# Fitting a nanobody to a mixed polar and nonpolar surface on an ABM domain

The site on this ABM domain-containing protein from Chloroflexota mixes acidic and amide side chains with leucine, alanine and proline. A binder has to cover the nonpolar parts without stranding polar groups that would otherwise be content in water. All structures and outcomes here are model predictions, untested by experiment.

Target: MSEPIIFITTSQIEAGALDKCKDAFFKSVEFLEANGPQLLAAVCVDENELRAHSIQVHQDSESILAHWQLSDPYMRDVMQYLTTTRVDFYGQPNESVMEGMRRLSSQGTVISVTPRLVGFIRLSDKQ

Starting nanobody: EVQLVESGGGVVQPGGSLRLSCVASRIGYKLNIMAWYRQTPGNQRDWLATILIGGSATYADSVKGRFTVSRDNAKNTVYLQMNSLRPEDTALYYCRDIKKNYWGQGTLVTVSS

Structure prediction before any mutation:
Amino acid sequence: MSEPIIFITTSQIEAGALDKCKDAFFKSVEFLEANGPQLLAAVCVDENELRAHSIQVHQDSESILAHWQLSDPYMRDVMQYLTTTRVDFYGQPNESVMEGMRRLSSQGTVISVTPRLVGFIRLSDKQ
Amino acid sequence: EVQLVESGGGVVQPGGSLRLSCVASRIGYKLNIMAWYRQTPGNQRDWLATILIGGSATYADSVKGRFTVSRDNAKNTVYLQMNSLRPEDTALYYCRDIKKNYWGQGTLVTVSS
């Protein structure tokens, strides 16, 4: 069984765009909850620093690729209001994920990969 | 529990074609984001293609141009059309529902002269 991959996207929200950015995030996450393949998606915002973190957990690299294929319009909507400064992968994304990340990222975006040493996931089955 | 069921595997000569099908064992289960993989003895499963509910598809470079994934949502079936088959395409072929992480048991494709 493949090990899950965590990826975290850190972005700077444009001045004056906070409310619009939040609205776009709400729409995106609502769509992903209904349709997306990830095990977890959360958006966390520091409103004082105008910094957003998008946190996702995927079963494997193919889940990440499917997410990008599925979510393109929602990602473009969010990207109007922020600039991504870094993407951090924890786990072993495959080369297709890395090629896709380089293609989707602007020049200057930091991309890091830290292989998993040890861990587990324990999520409730009930909602 | 849902089991995916692949069919359409068999023996074919190099240059030939096959079409694989994938269905769910449970009537009423709607196939979601679907993918095809293959596995050769002693190796890990290789991703081949992914198809979204709306029909948008992506492919691994190794099969692009030769394989086509498609779906008929009214029949709740996903297909893999394999053309210009080569001996290196010999493998056990699996379908997967990526959203639920359901797999099939696989269907064997053998390409030999």

Numbering is sequential along each chain, rather than by an antibody scheme. Each step alters the working design, the best nanobody so far, and is compared with it.

## Step 1: L52V

The binder's Leu52, in CDR2, rests against target Gln69 and Leu70. With valine there, predicted affinity is far lower. No reliable pose emerges; perhaps the shorter side chain offers too little contact in this setting.

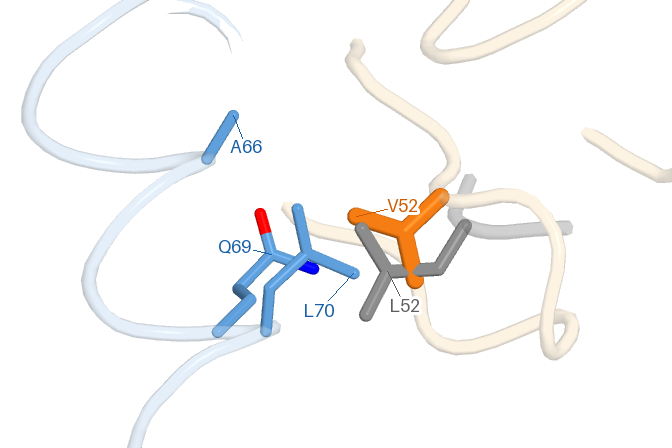
L52V near target Ala66, Gln69 and Leu70, with the old side chain gray, the new one orange and target residues blue. Only one of the repeated predictions is pictured each time, with dashes for its possible hydrogen bonds; some don't hold up in repeat predictions, and the text doesn't count them.

## Step 2: I53L

Ile53 of CDR2 has no stable contact with the target. Its isomer leucine is expected to reduce affinity. The pose becomes uncertain, which the contacts do not explain.

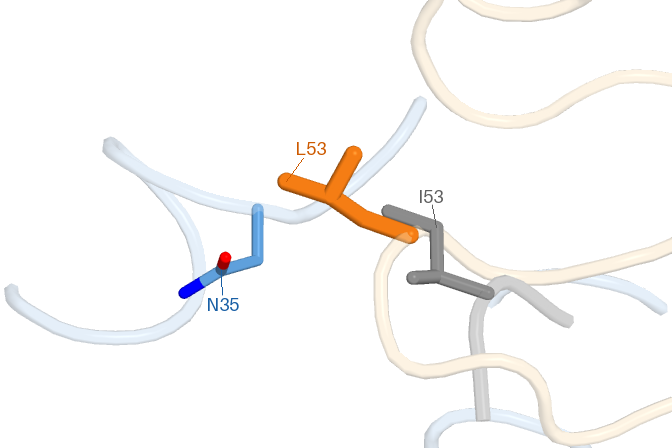
I53L beside target Asn35.

## Step 3: L52G and I98V

Glycine replaces Leu52 against target Gln69 and Leu70, while valine replaces CDR3's Ile98 against target Ser63. By the model, this variant is much less likely to bind. It has no dependable pose, and either loss of nonpolar surface could be responsible.

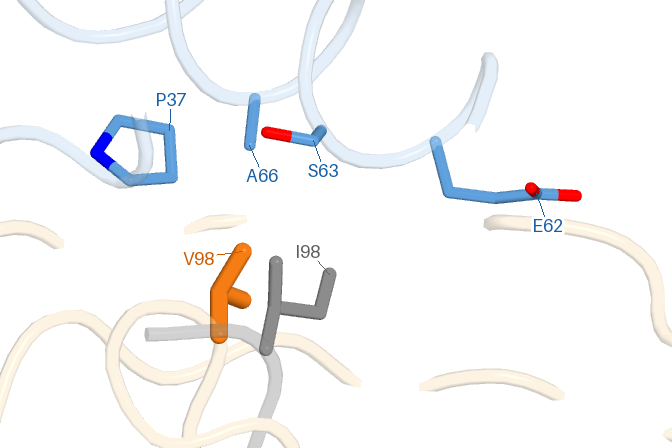
I98V among target Pro37, Glu62, Ser63 and Ala66.

## Step 4: I33T and S56H

Ile33 in CDR1 lies on target Pro37, and Ser56 in CDR2 hydrogen-bonds to target Gln69, including through backbone. Changing them to threonine and histidine lowers predicted affinity sharply. The complex is left undefined, so the effects cannot be separated.

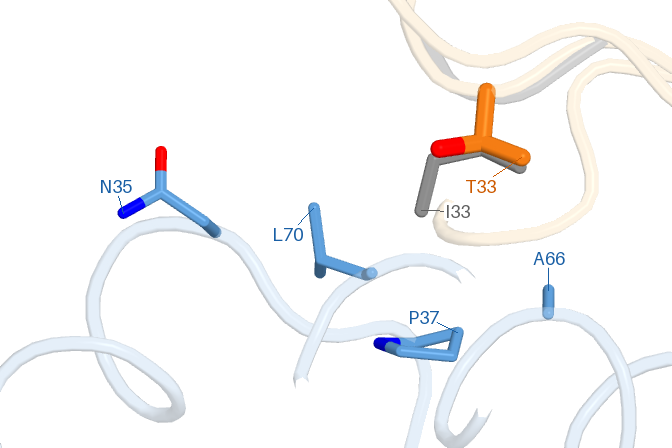
I33T, overlaid on the earlier pose, near target Asn35, Pro37, Ala66 and Leu70.

## Step 5: L52Y

Tyrosine puts an aromatic ring where Leu52 meets target Gln69 and Leu70. This is expected to reduce affinity greatly. No convincing pose is found, possibly because the ring is too bulky so close to the helix.

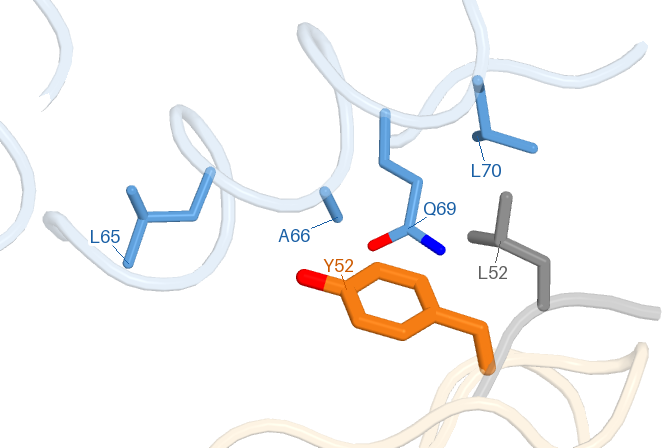
L52Y with target Leu65, Ala66, Gln69 and Leu70.

## Step 6: N101H

CDR3's Asn101 leans on target Gln59. Histidine makes binding far less likely in the model. The placement is unreliable; a ring may fit poorly where the small amide sits.

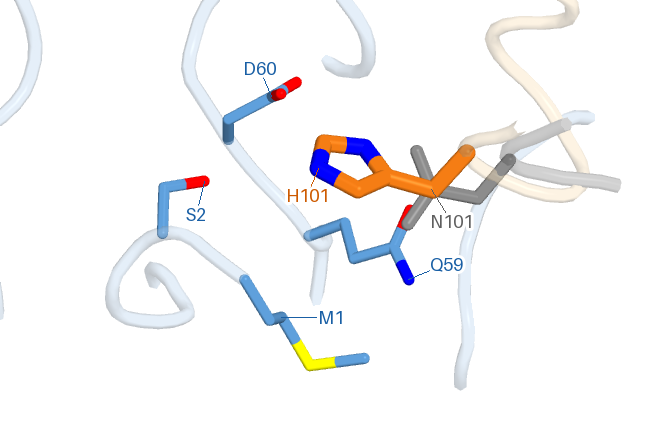
N101H near target Gln59 and Asp60.

## Step 7: I33V and T50S

Ile33, on target Pro37, and CDR2's Thr50, which only grazes target Ala66 and Gln69, each lose a methyl group. Predicted affinity falls steeply. The model cannot settle on a pose, and thinner packing at either position might be why.

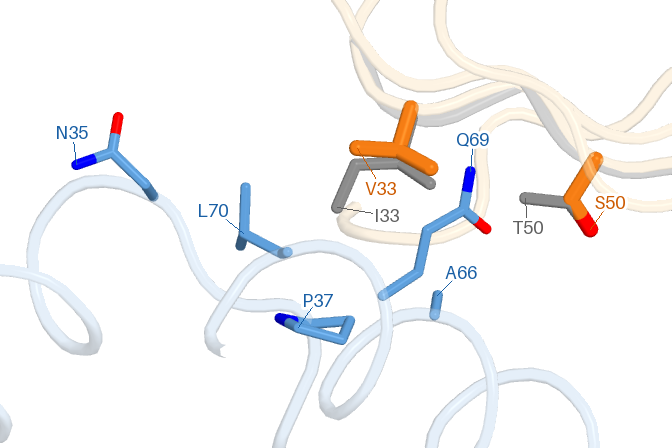
I33V and T50S, overlaid on the earlier pose, near target Pro37, Ala66 and Gln69.

## Step 8: T50D

Aspartate brings a charge to Thr50's marginal contact with target Ala66 and Gln69. The computed affinity is much lower. There is no trustworthy pose, but burying a carboxylate near alanine and the acidic Glu62 of the target would probably be costly.

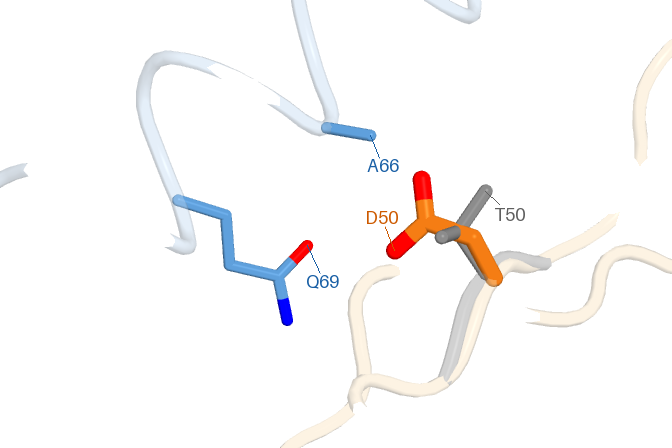
T50D, overlaid on the earlier pose, by target Ala66 and Gln69.

## Step 9: T50I

Isoleucine replaces Thr50, keeping its branched shape but losing the hydroxyl near target Ala66 and Gln69. This is expected to enhance affinity greatly, and the variant becomes the working design.

Ile50 packs against target Leu65 and Ala66. The binder's framework Trp47 gains contact with Leu65 and packs and hydrogen-bonds with target Ser96, while its Thr58 stops packing against Gln69. The likely reason is that isoleucine fills a nonpolar gap that threonine leaves open.

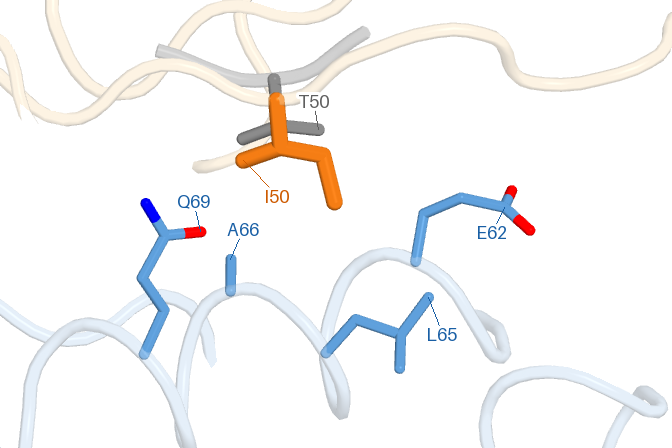
T50I with target Glu62, Leu65, Ala66 and Gln69.

## Step 10: L52V and S56N

Leu52, against target Gln69 and Leu70, becomes valine, and Ser56, bonded to Gln69, becomes asparagine. Predicted affinity is essentially unchanged, so the working design stands.

Val52 keeps both contacts, but Asn56 merely rests on Gln69. Hydrogen bonds from binder Trp47 to Ser96 and binder Thr58 to Gln69 disappear, as does a close approach of like charges, binder Asp61 and target Glu99. These effects may cancel. Valine now seems tolerable, perhaps because Ile50 steadies the interface.

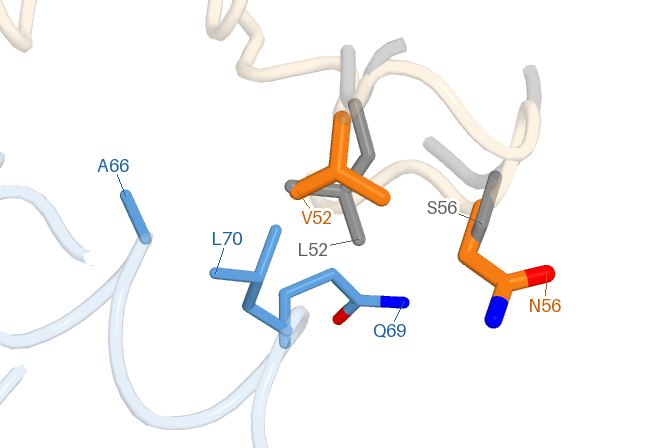
L52V and S56N beside target Ala66, Gln69 and Leu70.

## Step 11: N32K and S56N

CDR1's Asn32, with no lasting target contact, becomes lysine, and Ser56 at target Gln69 again becomes asparagine. By the model, the pair is less likely to bind.

Lys32 finds no partner, and Asn56 keeps only the backbone hydrogen bond. Binder Trp47 loses its bond to Ser96, and binder Lys99 trades a bond to the Ala34 backbone for packing on Pro37. Weaker hydrogen bonding may explain the result.

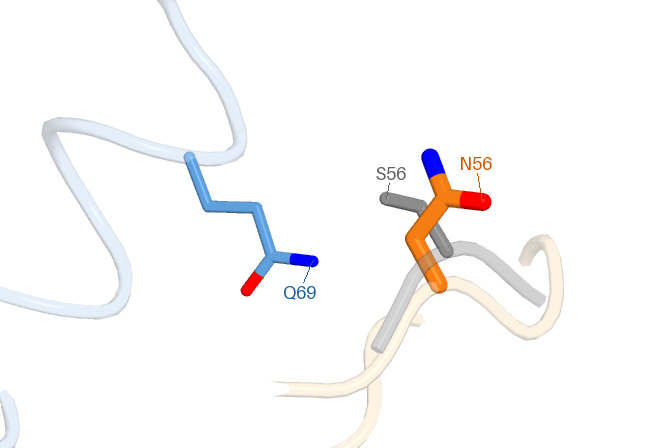
S56N next to target Gln69.

## Step 12: I50V and S56R

Valine shortens Ile50, which covers target Leu65 and Ala66, and arginine replaces Ser56 at target Gln69. Predicted affinity is far lower. With no firm pose, a reopened gap and an oversized arginine are both plausible causes.

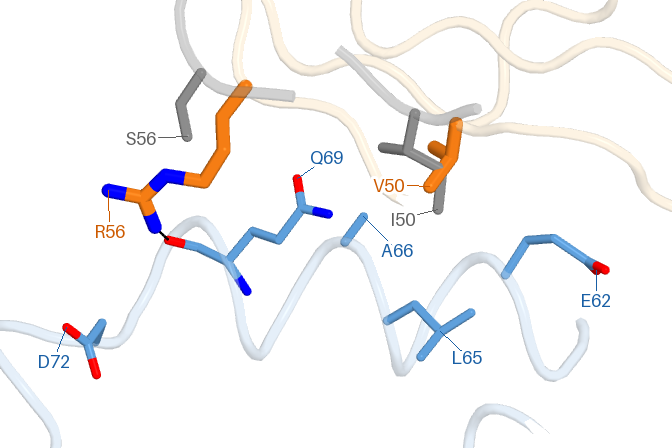
I50V and S56R among target Glu62, Leu65, Ala66, Gln69 and Asp72.

## Step 13: I50P

Proline takes Ile50's place against target Leu65 and Ala66. A large drop in affinity is predicted, with no credible pose. Proline lacks isoleucine's reach and a backbone NH, so it probably compromises both the packing and the binder's strand.

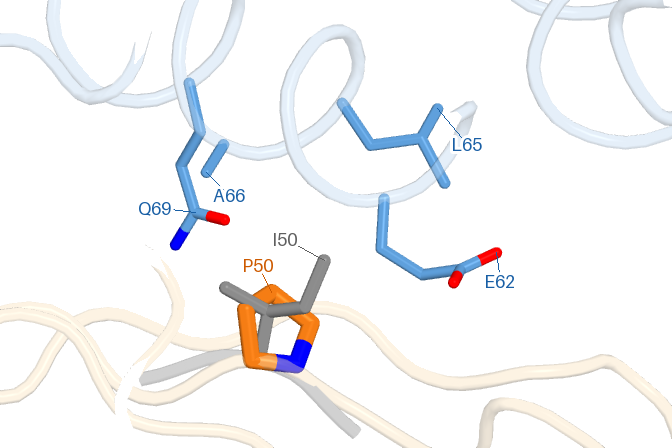
I50P, overlaid on the earlier pose, near target Glu62, Leu65, Ala66 and Gln69.

## Step 14: L52V and I53L

Leu52, on target Gln69 and Leu70, becomes valine, and Ile53, without a steady partner, becomes leucine. Predicted affinity is higher, and both changes enter the working design.

Val52 retains its contacts, while Leu53 still has none that persist. Binder Ser56 and Thr58 each exchange a hydrogen bond with Gln69 for packing, suggesting that the loop reseats. Each change fared badly alone in the starting design, so the benefit may depend on their pairing, on Ile50, or both.

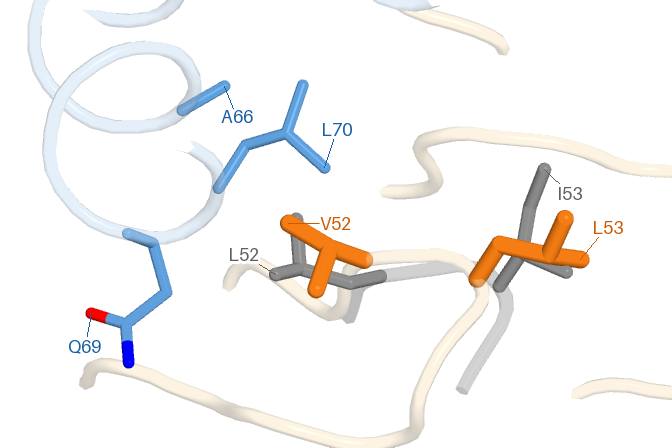
L52V and I53L with target Ala66, Gln69 and Leu70.

## Step 15: G55D and T58I

In CDR2, Gly55 makes no regular target contact and Thr58 lies against target Gln69. Aspartate and isoleucine together are expected to enhance affinity, and both are carried forward.

Asp55 has no steady partner, and Ile58 only brushes Gln69. However, binder Val52 now reaches Ala66 and binder Leu53 reaches Leu70. The gain seems indirect, through a better-seated loop, and cannot be assigned to either change.

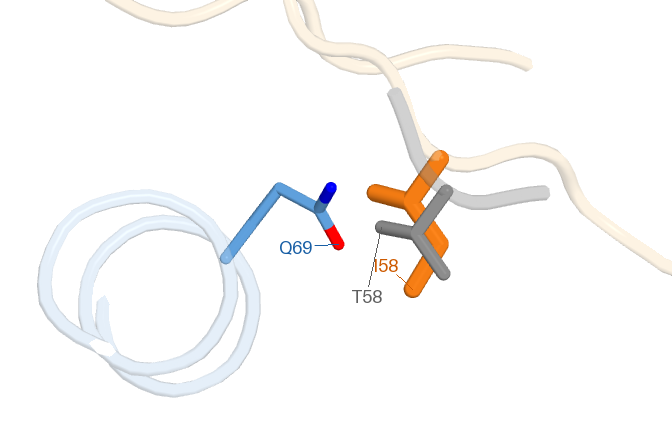
T58I beside target Gln69.

## Step 16: I50T and K99R

Ile50, now against target Glu62, Leu65 and Ala66, reverts to threonine. CDR3's Lys99, which by now only skims target Ala34 through Pro37 and Gln59, becomes arginine. The model finds binding much less likely.

Arg99 hydrogen-bonds to the Ala34 and Gly36 backbone and packs along Asn35 through Pro37. But Thr50 hardly reaches Ala66, target Glu62 loses its hydrogen bond from binder Tyr37 and salt bridge with binder Arg96, and Trp47 leaves Ser96. Given step 9, the reversion is the likelier cause.

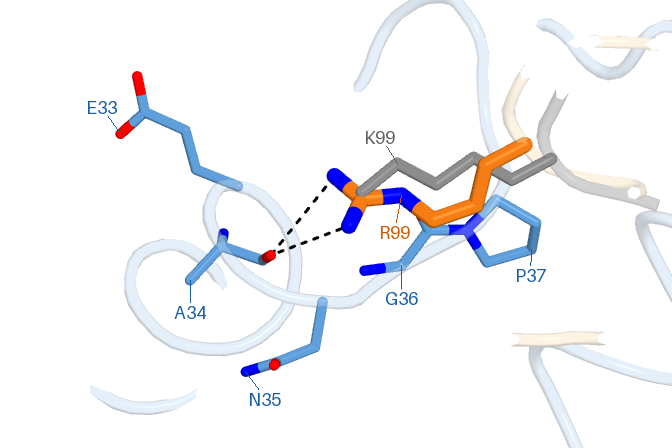
K99R along target Glu33, Ala34, Asn35, Gly36 and Pro37.

## Step 17: N32K and V52L

Asn32, still without a partner, becomes lysine, and Val52, on target Ala66, Gln69 and Leu70, returns to leucine. Predicted affinity declines.

Lys32 again makes no stable contact, and Leu52 misses Leu70. Binder Ile50 loses Ala66, and binder Ile98 loses a backbone hydrogen bond with Gln59. Leucine may crowd the reseated loop, though N32K also appears in step 11 and could contribute.

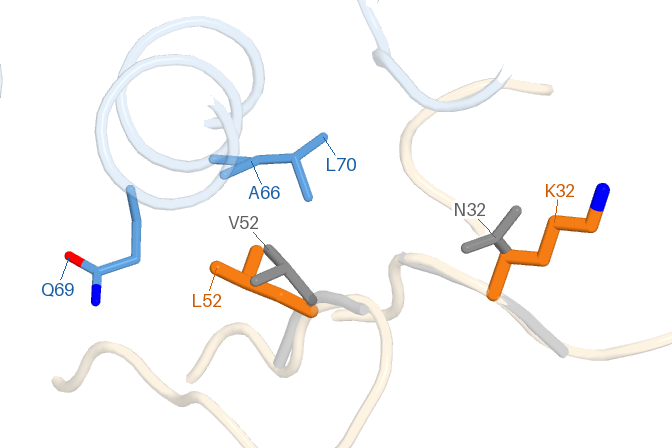
V52L and N32K, with target Ala66, Gln69 and Leu70.

## Step 18: I33T

Threonine replaces Ile33 on target Pro37, this time alone. It is expected to reduce affinity severely. No clear pose remains, which suggests that the proline ring needs a substantial nonpolar partner.

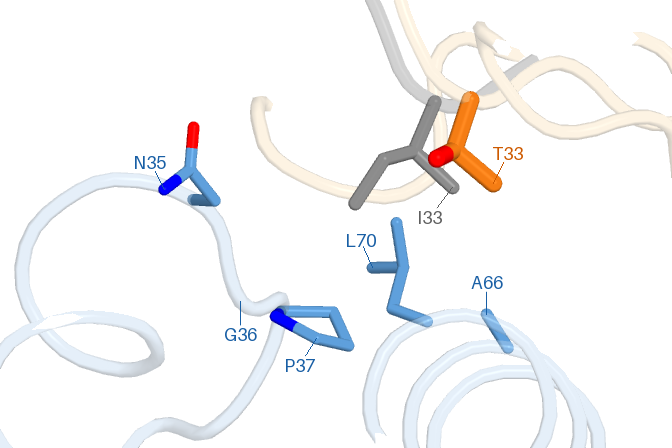
I33T near target Asn35, Gly36, Pro37, Ala66 and Leu70.

## The resulting design

The best design is that of step 15, carrying T50I, L52V, I53L, G55D and T58I. Its interface is confidently modelled, and its predicted affinity is far above that of the start.

Final nanobody: EVQLVESGGGVVQPGGSLRLSCVASRIGYKLNIMAWYRQTPGNQRDWLAIIVLGDSAIYADSVKGRFTVSRDNAKNTVYLQMNSLRPEDTALYYCRDIKKNYWGQGTLVTVSS

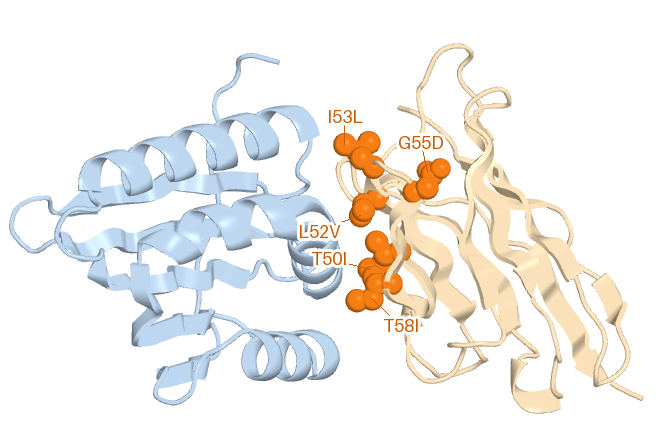
The whole final complex, with the target pale blue, the binder pale orange and side chains that differ from the start as orange spheres.

## What this target wants

The predictions favor aliphatic side chains along the target's helix. Isoleucine at binder position 50, covering Leu65 and Ala66, is the clearest preference, with Trp47 alongside. Once it is present, Val52 paired with Leu53 is favored, and in the final design they cover Ala66, Gln69, Leu70 and Asn35. Ile33 is preferred against Pro37.

Polar partners complete the modelled interface. Binder Tyr37 hydrogen-bonds to Glu62, Arg96 forms salt bridges with Asp60 and Glu62, Ser56 bonds to Gln69, and Ile98 and Asn101 meet Gln59. Binder Asp61 remains close to target Glu99, a possible repulsion.

The predictions argue against polar residues or proline at binder position 50, threonine at 33, tyrosine at 52 and histidine at 101. Glycine at 52, bulky residues at 56 and lysine at 32 are also suspect, though tested only in pairs. Changes disfavored in the starting design can merit another try once the central nonpolar contact is in place.